Tuning a minibinder against an Impact N-terminal domain protein

A tyrosine on a helix marks this binding site, with charged side chains around it and a strand close by. The target is an Impact N-terminal domain-containing protein from a yeast, and the binder is a 75-residue minibinder. Every structure and effect described here comes from computational prediction, and none has been confirmed by experiment.

Target sequence: MLGRIKGSGSMSKYINNCLGGQKGLTSRFQRISSAFSVQNLRYMSTNWNESSVITDRKSKFQARSIAITNSSQIPDILEQLVSNDKHIAKASHPHIIAWRTSNPIAQGFKDNGEKGAGYRLLEQVLERHNVVDMLVIVTRWYGGNPIGSSRFRHINNSALESLRIAKKV

Starting binder sequence: DLEDLSPEERAERERDAREMLRFFQRKAGLPPDTDYRQVVSVLRREGELRVSPGGRVIEMQVDVDDLEASLRVLA

Folding the sequences together gives this model.
Amino acid sequence: MLGRIKGSGSMSKYINNCLGGQKGLTSRFQRISSAFSVQNLRYMSTNWNESSVITDRKSKFQARSIAITNSSQIPDILEQLVSNDKHIAKASHPHIIAWRTSNPIAQGFKDNGEKGAGYRLLEQVLERHNVVDMLVIVTRWYGGNPIGSSRFRHINNSALESLRIAKKV
Amino acid sequence: DLEDLSPEERAERERDAREMLRFFQRKAGLPPDTDYRQVVSVLRREGELRVSPGGRVIEMQVDVDDLEASLRVLA
């Protein structure tokens, strides 16, 4: 019997551990900055492959993609994203995510409150285009107007653009 | 809550939930008529989806409580 997740494998759990200070999750961040400098932080924040912003009925969508080798990197990546950009941190859905890795062979997603978006990103973007070793993050700023299934199209299209910029699609 | 939804909101939620359910049925290797409660039960017991035999082992992280809430509109 593999992978007993007690229903507590949520991304917020990972984020909280990362925000908990100098604990085990931040050890990867500290390791890549063995002589920590502002340059290392800027390289991490500038390694994003950012899409343009899609606007529909005042809702805004923007995707970012970044290479990963293991899902354990994700909490630190998300913490850095929201800590370095208050506009993202205040979005209605700061980090709708999907990811896939090749070694180990693993994948996952999280809706971040946008129900049904995560598995669509995983299936319709990452699996469909055979993308691995990537994390895709979509930020939505809710515009006050429901837009129905169009939201999933914008989420997927922004993610595809970010992956084209990364030269993975 | 489901009782707060307009008929149009409920219909959209049901369409979305049916698409989501089909995805998890496929990934879990379960029949397409499997009730969502059984799908949730399988995911809770195993914690991760695995495809075997005849498929690749795929580890997939799922927030099962969130998934169950999303599928409850189909009850």

At the start, the binder's first helix lies against the target's Tyr119 and forms salt bridges with target Arg120, Arg151, Glu123 and Glu127. The binder's second strand makes backbone hydrogen bonds with target Gln107. Each trial mutates the best binder so far, called the reference, and is compared with it.

Does D16P, in the first helix, improve recognition of the target?

Result: No, predicted recognition worsens. Binder Asp16 forms salt bridges with target Arg120 and Arg151 and rests against Phe152. With proline there, no reliable binding pose emerges. Proline both removes the charge and tends to disrupt helices, and either could be responsible. The starting design remains the reference.

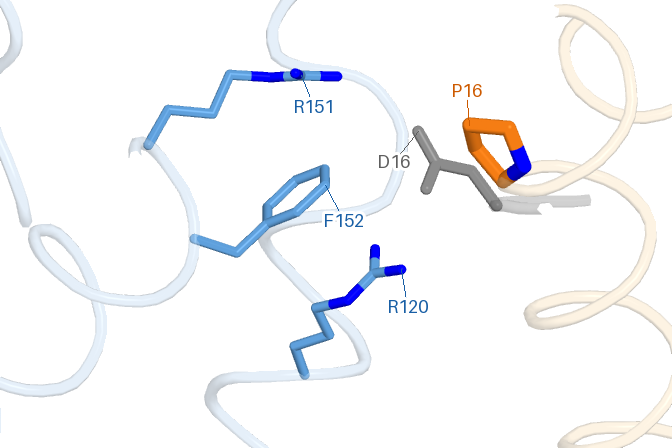
D16P beside target Arg120, Arg151 and Phe152, with the old side chain in gray, the new one in orange and target residues in blue. The close-ups each come from a single predicted structure, whose polar contacts are dashed; the text counts only contacts that most of the models share.

How would binding shift if the binder took on V57L in its second strand?

Result: It is not expected to shift. Valine and leucine both only graze target Ile105. The binder's neighboring Arg56 and Ile58 settle against Ile105 in the variant, but to no evident benefit, so Val57 stays.

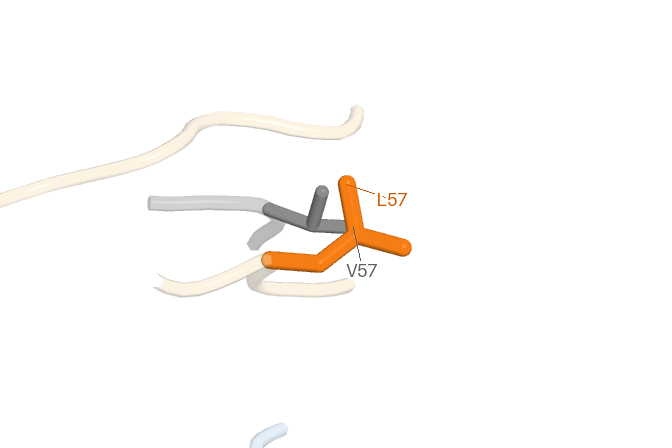
V57L, with no target residue near enough to be drawn.

Is V62Y, in the loop after that strand, likely to gain or lose affinity?

Result: A large gain is predicted. Binder Val62 has no lasting contact with the target, whereas tyrosine reaches target Phe109. Binder Gln61 also gains a backbone hydrogen bond with Phe109, and binder Asp66 no longer sits near the like charge of target Asp111. The larger side chain probably supplies missing packing and helps extend the strand pairing. This variant becomes the reference.

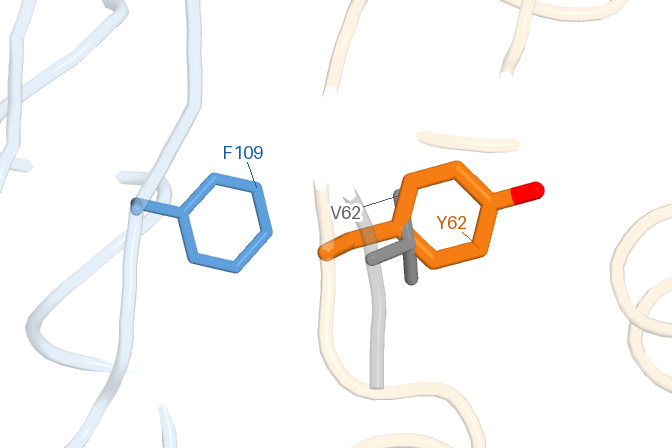
V62Y with target Phe109.

What is the verdict on K27A in the first helix: a help, a hindrance or neither?

Result: A predicted hindrance. Binder Lys27 pairs with target Glu127, while alanine makes no stable contact, and the binder changes position. A long, positive side chain seems to help secure this end of the helix. The mutation is dropped.

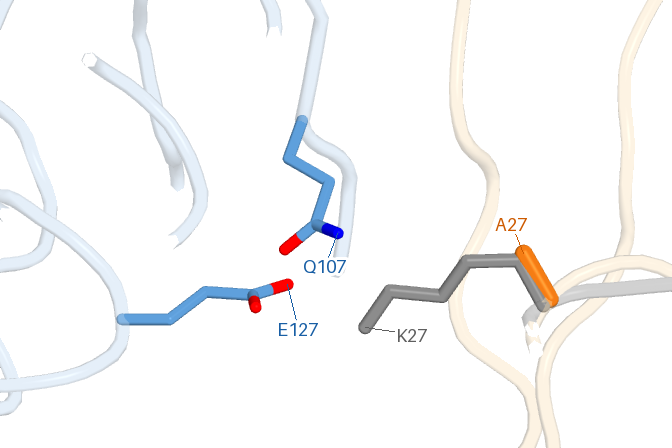
K27A with target Gln107 and Glu127.

Would M60V+D65R+D66G strengthen the binder's grip?

Result: No, the modelled grip is far weaker. On the binder's second strand, Met60 touches target Gln107, Phe109 and Leu122. Valine keeps only Phe109, and the pose moves. In the binder's third helix, Asp65 merely brushes target Lys6, while Asp66 and both replacements have no consistent partner. Lost packing is a plausible cause, though glycine may also loosen the helix. None of the three is kept.

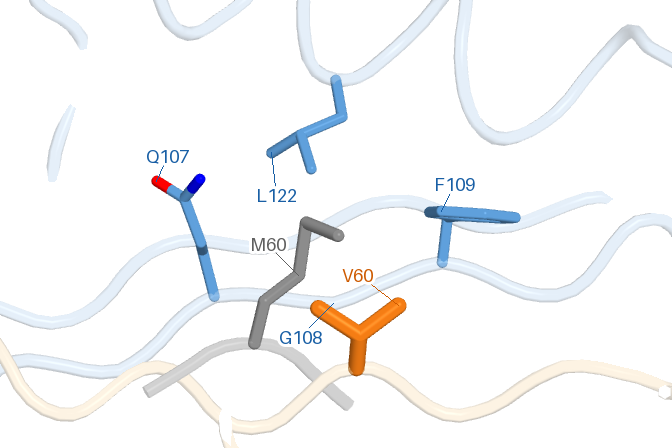
M60V with target Gln107, Gly108, Phe109 and Leu122.

Does D16F+M20R, both in the first helix, raise, lower or preserve binding?

Result: It lowers predicted binding sharply. The binder can no longer be placed with confidence. Phenylalanine cannot make the salt bridges of Asp16, and arginine replaces Met20, which lies against target Tyr119 and shares a backbone hydrogen bond with it. Losing an acid and adding a base near the target's arginines may be unfavorable, but the two effects cannot be separated. The reference stands.

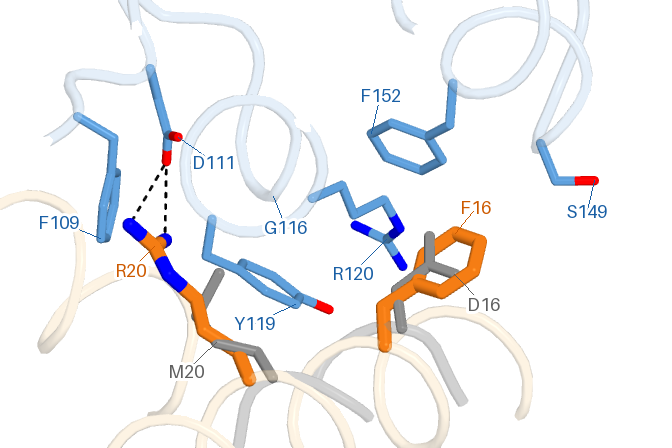
D16F+M20R with target residues including Tyr119, Arg120 and Phe152.

Does F23R, further along that helix, improve recognition?

Result: No, computed recognition is much worse. Like Phe23, the arginine lies against target Tyr119 and Glu123, and it even adds salt bridges to Glu123 and Glu127. However, the binder shifts. Its Asp16 loses target Arg151, its Glu19 loses Arg120, its Met20 loses the hydrogen bond to Tyr119, and its Arg13 approaches the like charge of Arg151. The new pairings appear to cost more than they return, so Phe23 stays.

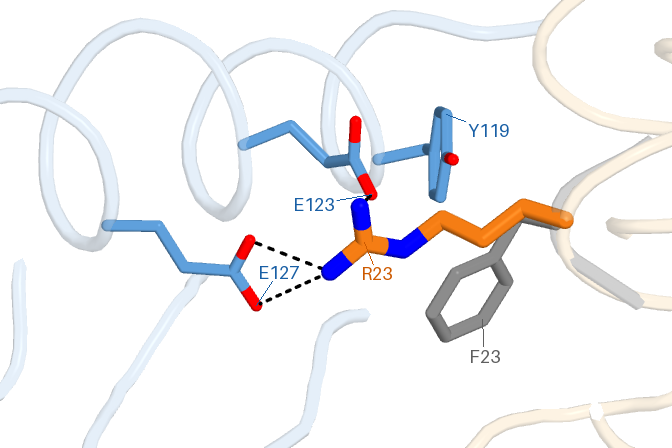
F23R with target Tyr119, Glu123 and Glu127, the old binder overlaid on the new pose.

How would binding shift with M20D+M60K?

Result: It is predicted to weaken greatly. Binder Met20 normally covers target Tyr119, and binder Met60 lies against target Gln107, Phe109 and Leu122. With both replaced, no dependable pose is found. Lysine may suit that largely nonpolar patch poorly, and aspartate may be too short to pack on the tyrosine, but neither is tested alone. Both are discarded.

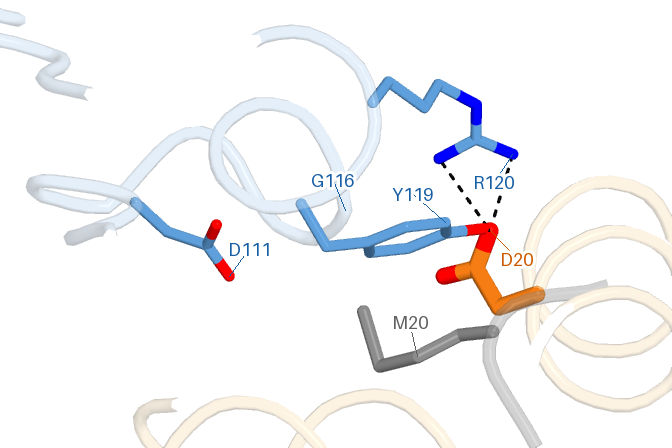
M20D with target Asp111, Gly116, Tyr119 and Arg120.

Is E12H+D16Y, in the first helix, likely to gain or lose affinity?

Result: A large loss is expected. Binder Glu12 touches target Gly148 and hydrogen bonds to the backbone of Ser149, and histidine does neither. Tyr16 leans on target Arg120 but gives up both salt bridges and the Phe152 contact. The binder moves, its Met20 losing the Tyr119 hydrogen bond and its Met60 losing Leu122. This again suggests a need for an acid at position 16, though histidine may share the blame. The reference is unchanged.

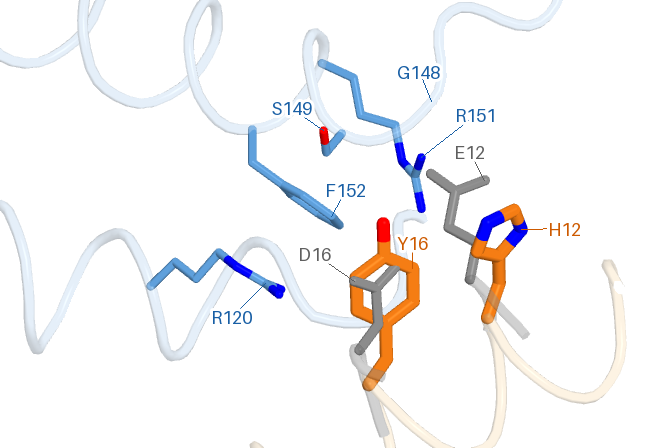
E12H+D16Y with target Arg120, Gly148, Ser149, Arg151 and Phe152.

Is K27R+D66E a help, a hindrance or neither?

Result: A help to predicted binding. Binder Arg27 bridges both target Glu123 and Glu127, where lysine reaches only Glu127. Unlike the unengaged Asp66, binder Glu66 touches target Asp111 and hydrogen bonds to the backbone of Asp111 and Asn112, despite the nearby like charge. Binder Asp63 also gains a salt bridge with target Lys110. Extra reach may help at either position, and both mutations enter the reference.

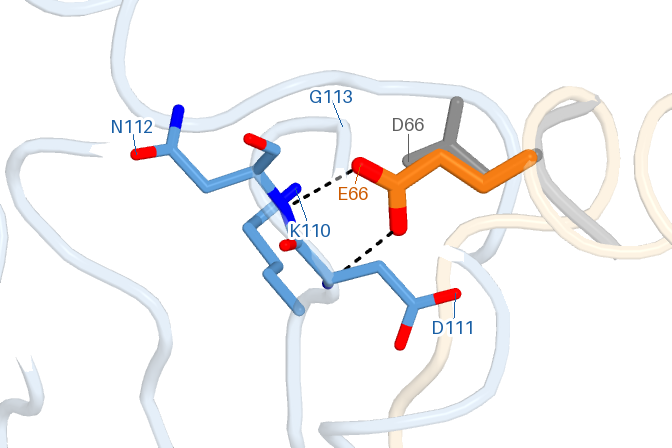
D66E with target Lys110, Asp111, Asn112 and Gly113.

Would F23W strengthen the grip?

Result: No, modelled binding stays roughly where it was. Tryptophan keeps the phenylalanine's contacts with target Tyr119 and Glu123, reaches Phe109 and adds a hydrogen bond to Glu123. These additions bring no clear advantage, which suggests that either ring is enough. The reference keeps Phe23.

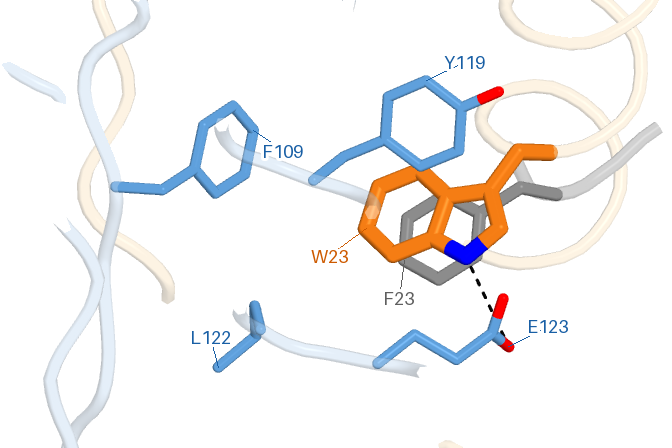
F23W with target Phe109, Tyr119, Leu122 and Glu123.

Does D16E+R27K raise, lower or preserve binding?

Result: It preserves predicted binding. Binder Glu16 retains target Arg151 and Phe152 but lets go of Arg120, and binder Lys27 retains target Glu127 but not Glu123. Binder Met60 also slips off target Phe109. Keeping the charges seems to matter more than keeping every salt bridge. The pair is not adopted.

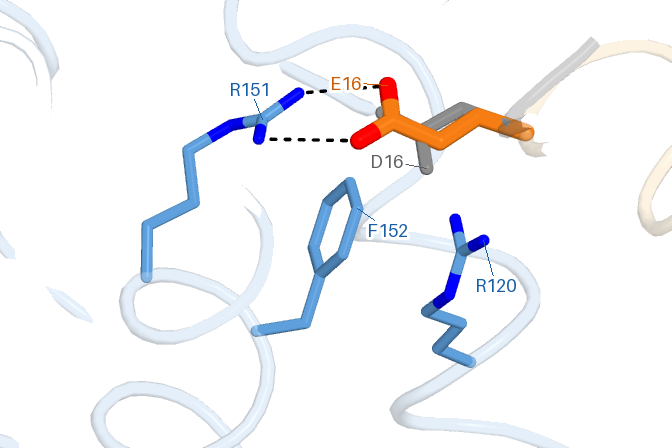
D16E with target Arg120, Arg151 and Phe152.

Does E66S, in the third helix, improve recognition?

Result: No, predicted recognition is essentially unaffected. Serine only skims target Asp111, giving up the glutamate's hydrogen bonds but also its repulsion, and these may offset each other. Binder Leu67 takes up contact with target Phe109 as binder Met60 loses it. Glu66 stays.

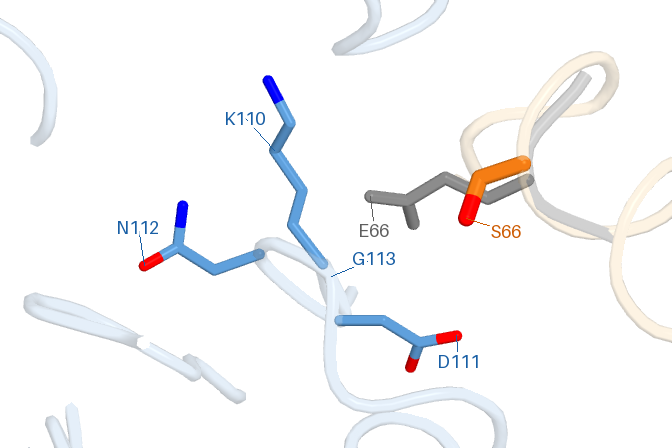
E66S with target Lys110, Asp111, Asn112 and Gly113.

How would binding shift if the first helix took on E12Q+M20E+F23W?

Result: It is predicted to strengthen. Binder Gln12 still touches target Gly148 but loses the glutamate's links to Ser149 and Arg151. Binder Glu20 keeps the methionine's contacts with target Tyr119, though it lies near the like charge of Asp111. Trp23 again adds target Phe109 and the hydrogen bond to Glu123. Elsewhere, binder Glu9 meets target Pro146, and binder Arg27 lets go of Glu123. These mixed changes do not clearly explain the gain, and no single mutation can claim it. All three enter the reference.

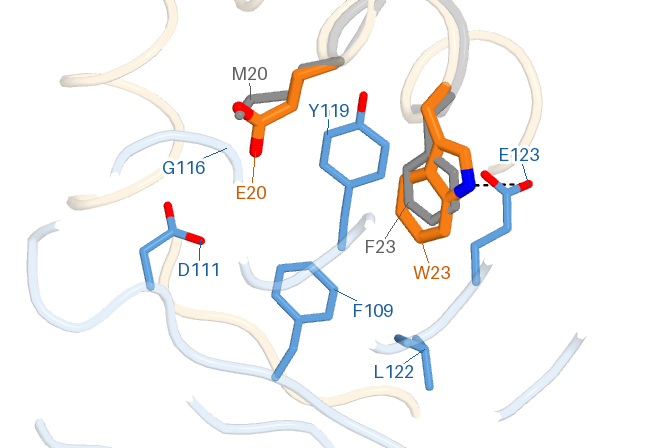
M20E+F23W with target residues including Phe109, Asp111, Tyr119 and Glu123.

Is D16E+W23F likely to gain or lose affinity?

Result: Likely neither, as computed affinity holds. Binder Glu16 meets target Arg151 and Phe152 just as aspartate does, and Phe23 keeps the tryptophan's packing partners without its hydrogen bond. The pose adjusts: binder Arg27 regains target Glu123, while binder Glu9 and Ser70 leave target Pro146 and Lys115, respectively. Both conservative swaps seem tolerated, but the reference stays.

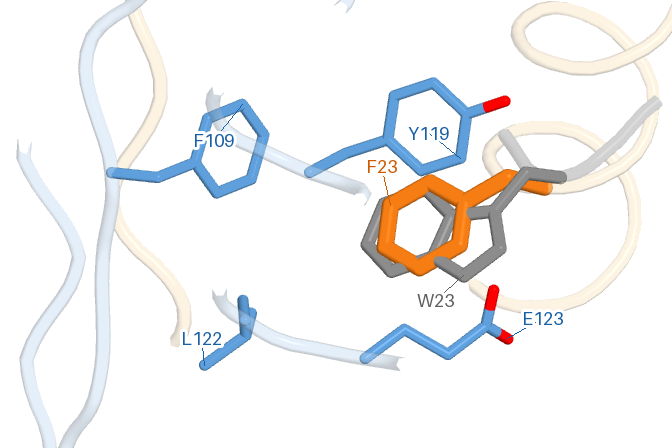
W23F with target Phe109, Tyr119, Leu122 and Glu123.

The best design overall carries E12Q+M20E+F23W+K27R+V62Y+D66E. It is predicted to bind far better than the start, with a confidently modelled interface.

Final binder sequence: DLEDLSPEERAQRERDAREELRWFQRRAGLPPDTDYRQVVSVLRREGELRVSPGGRVIEMQYDVDELEASLRVLA

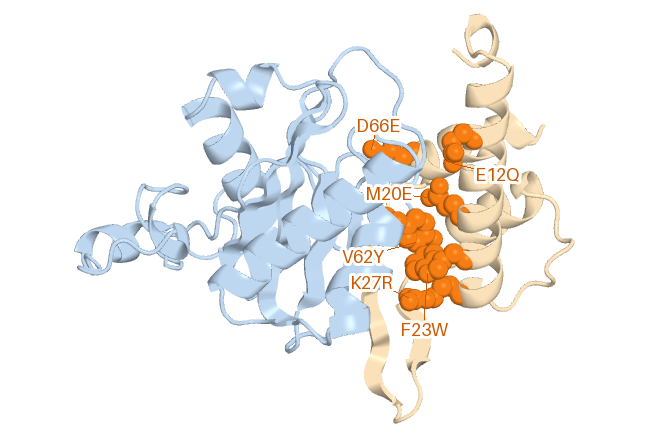
The final complex, with the target in pale blue, the binder in pale orange and side chains that differ from the start as orange spheres.

For this target, the predictions favor a first helix with an acid at position 16 facing target Arg151, phenylalanine or tryptophan at 23 against target Tyr119, and lysine or arginine at 27 facing target Glu127. At binder position 20, methionine and glutamate both pack on Tyr119, while arginine and aspartate appear only in poorly performing pairs.

They also favor backbone pairing from binder positions 59 and 61 to the target's strand, with tyrosine at 62 against target Phe109, the only mutation to give a predicted gain alone. Methionine is the safest choice at binder position 60, although its replacements are only tried in combination, and positions 57 and 66 look more forgiving. The changes to avoid are proline or aromatic rings at 16, alanine at 27 and arginine at 23, however attractive its new salt bridges may look.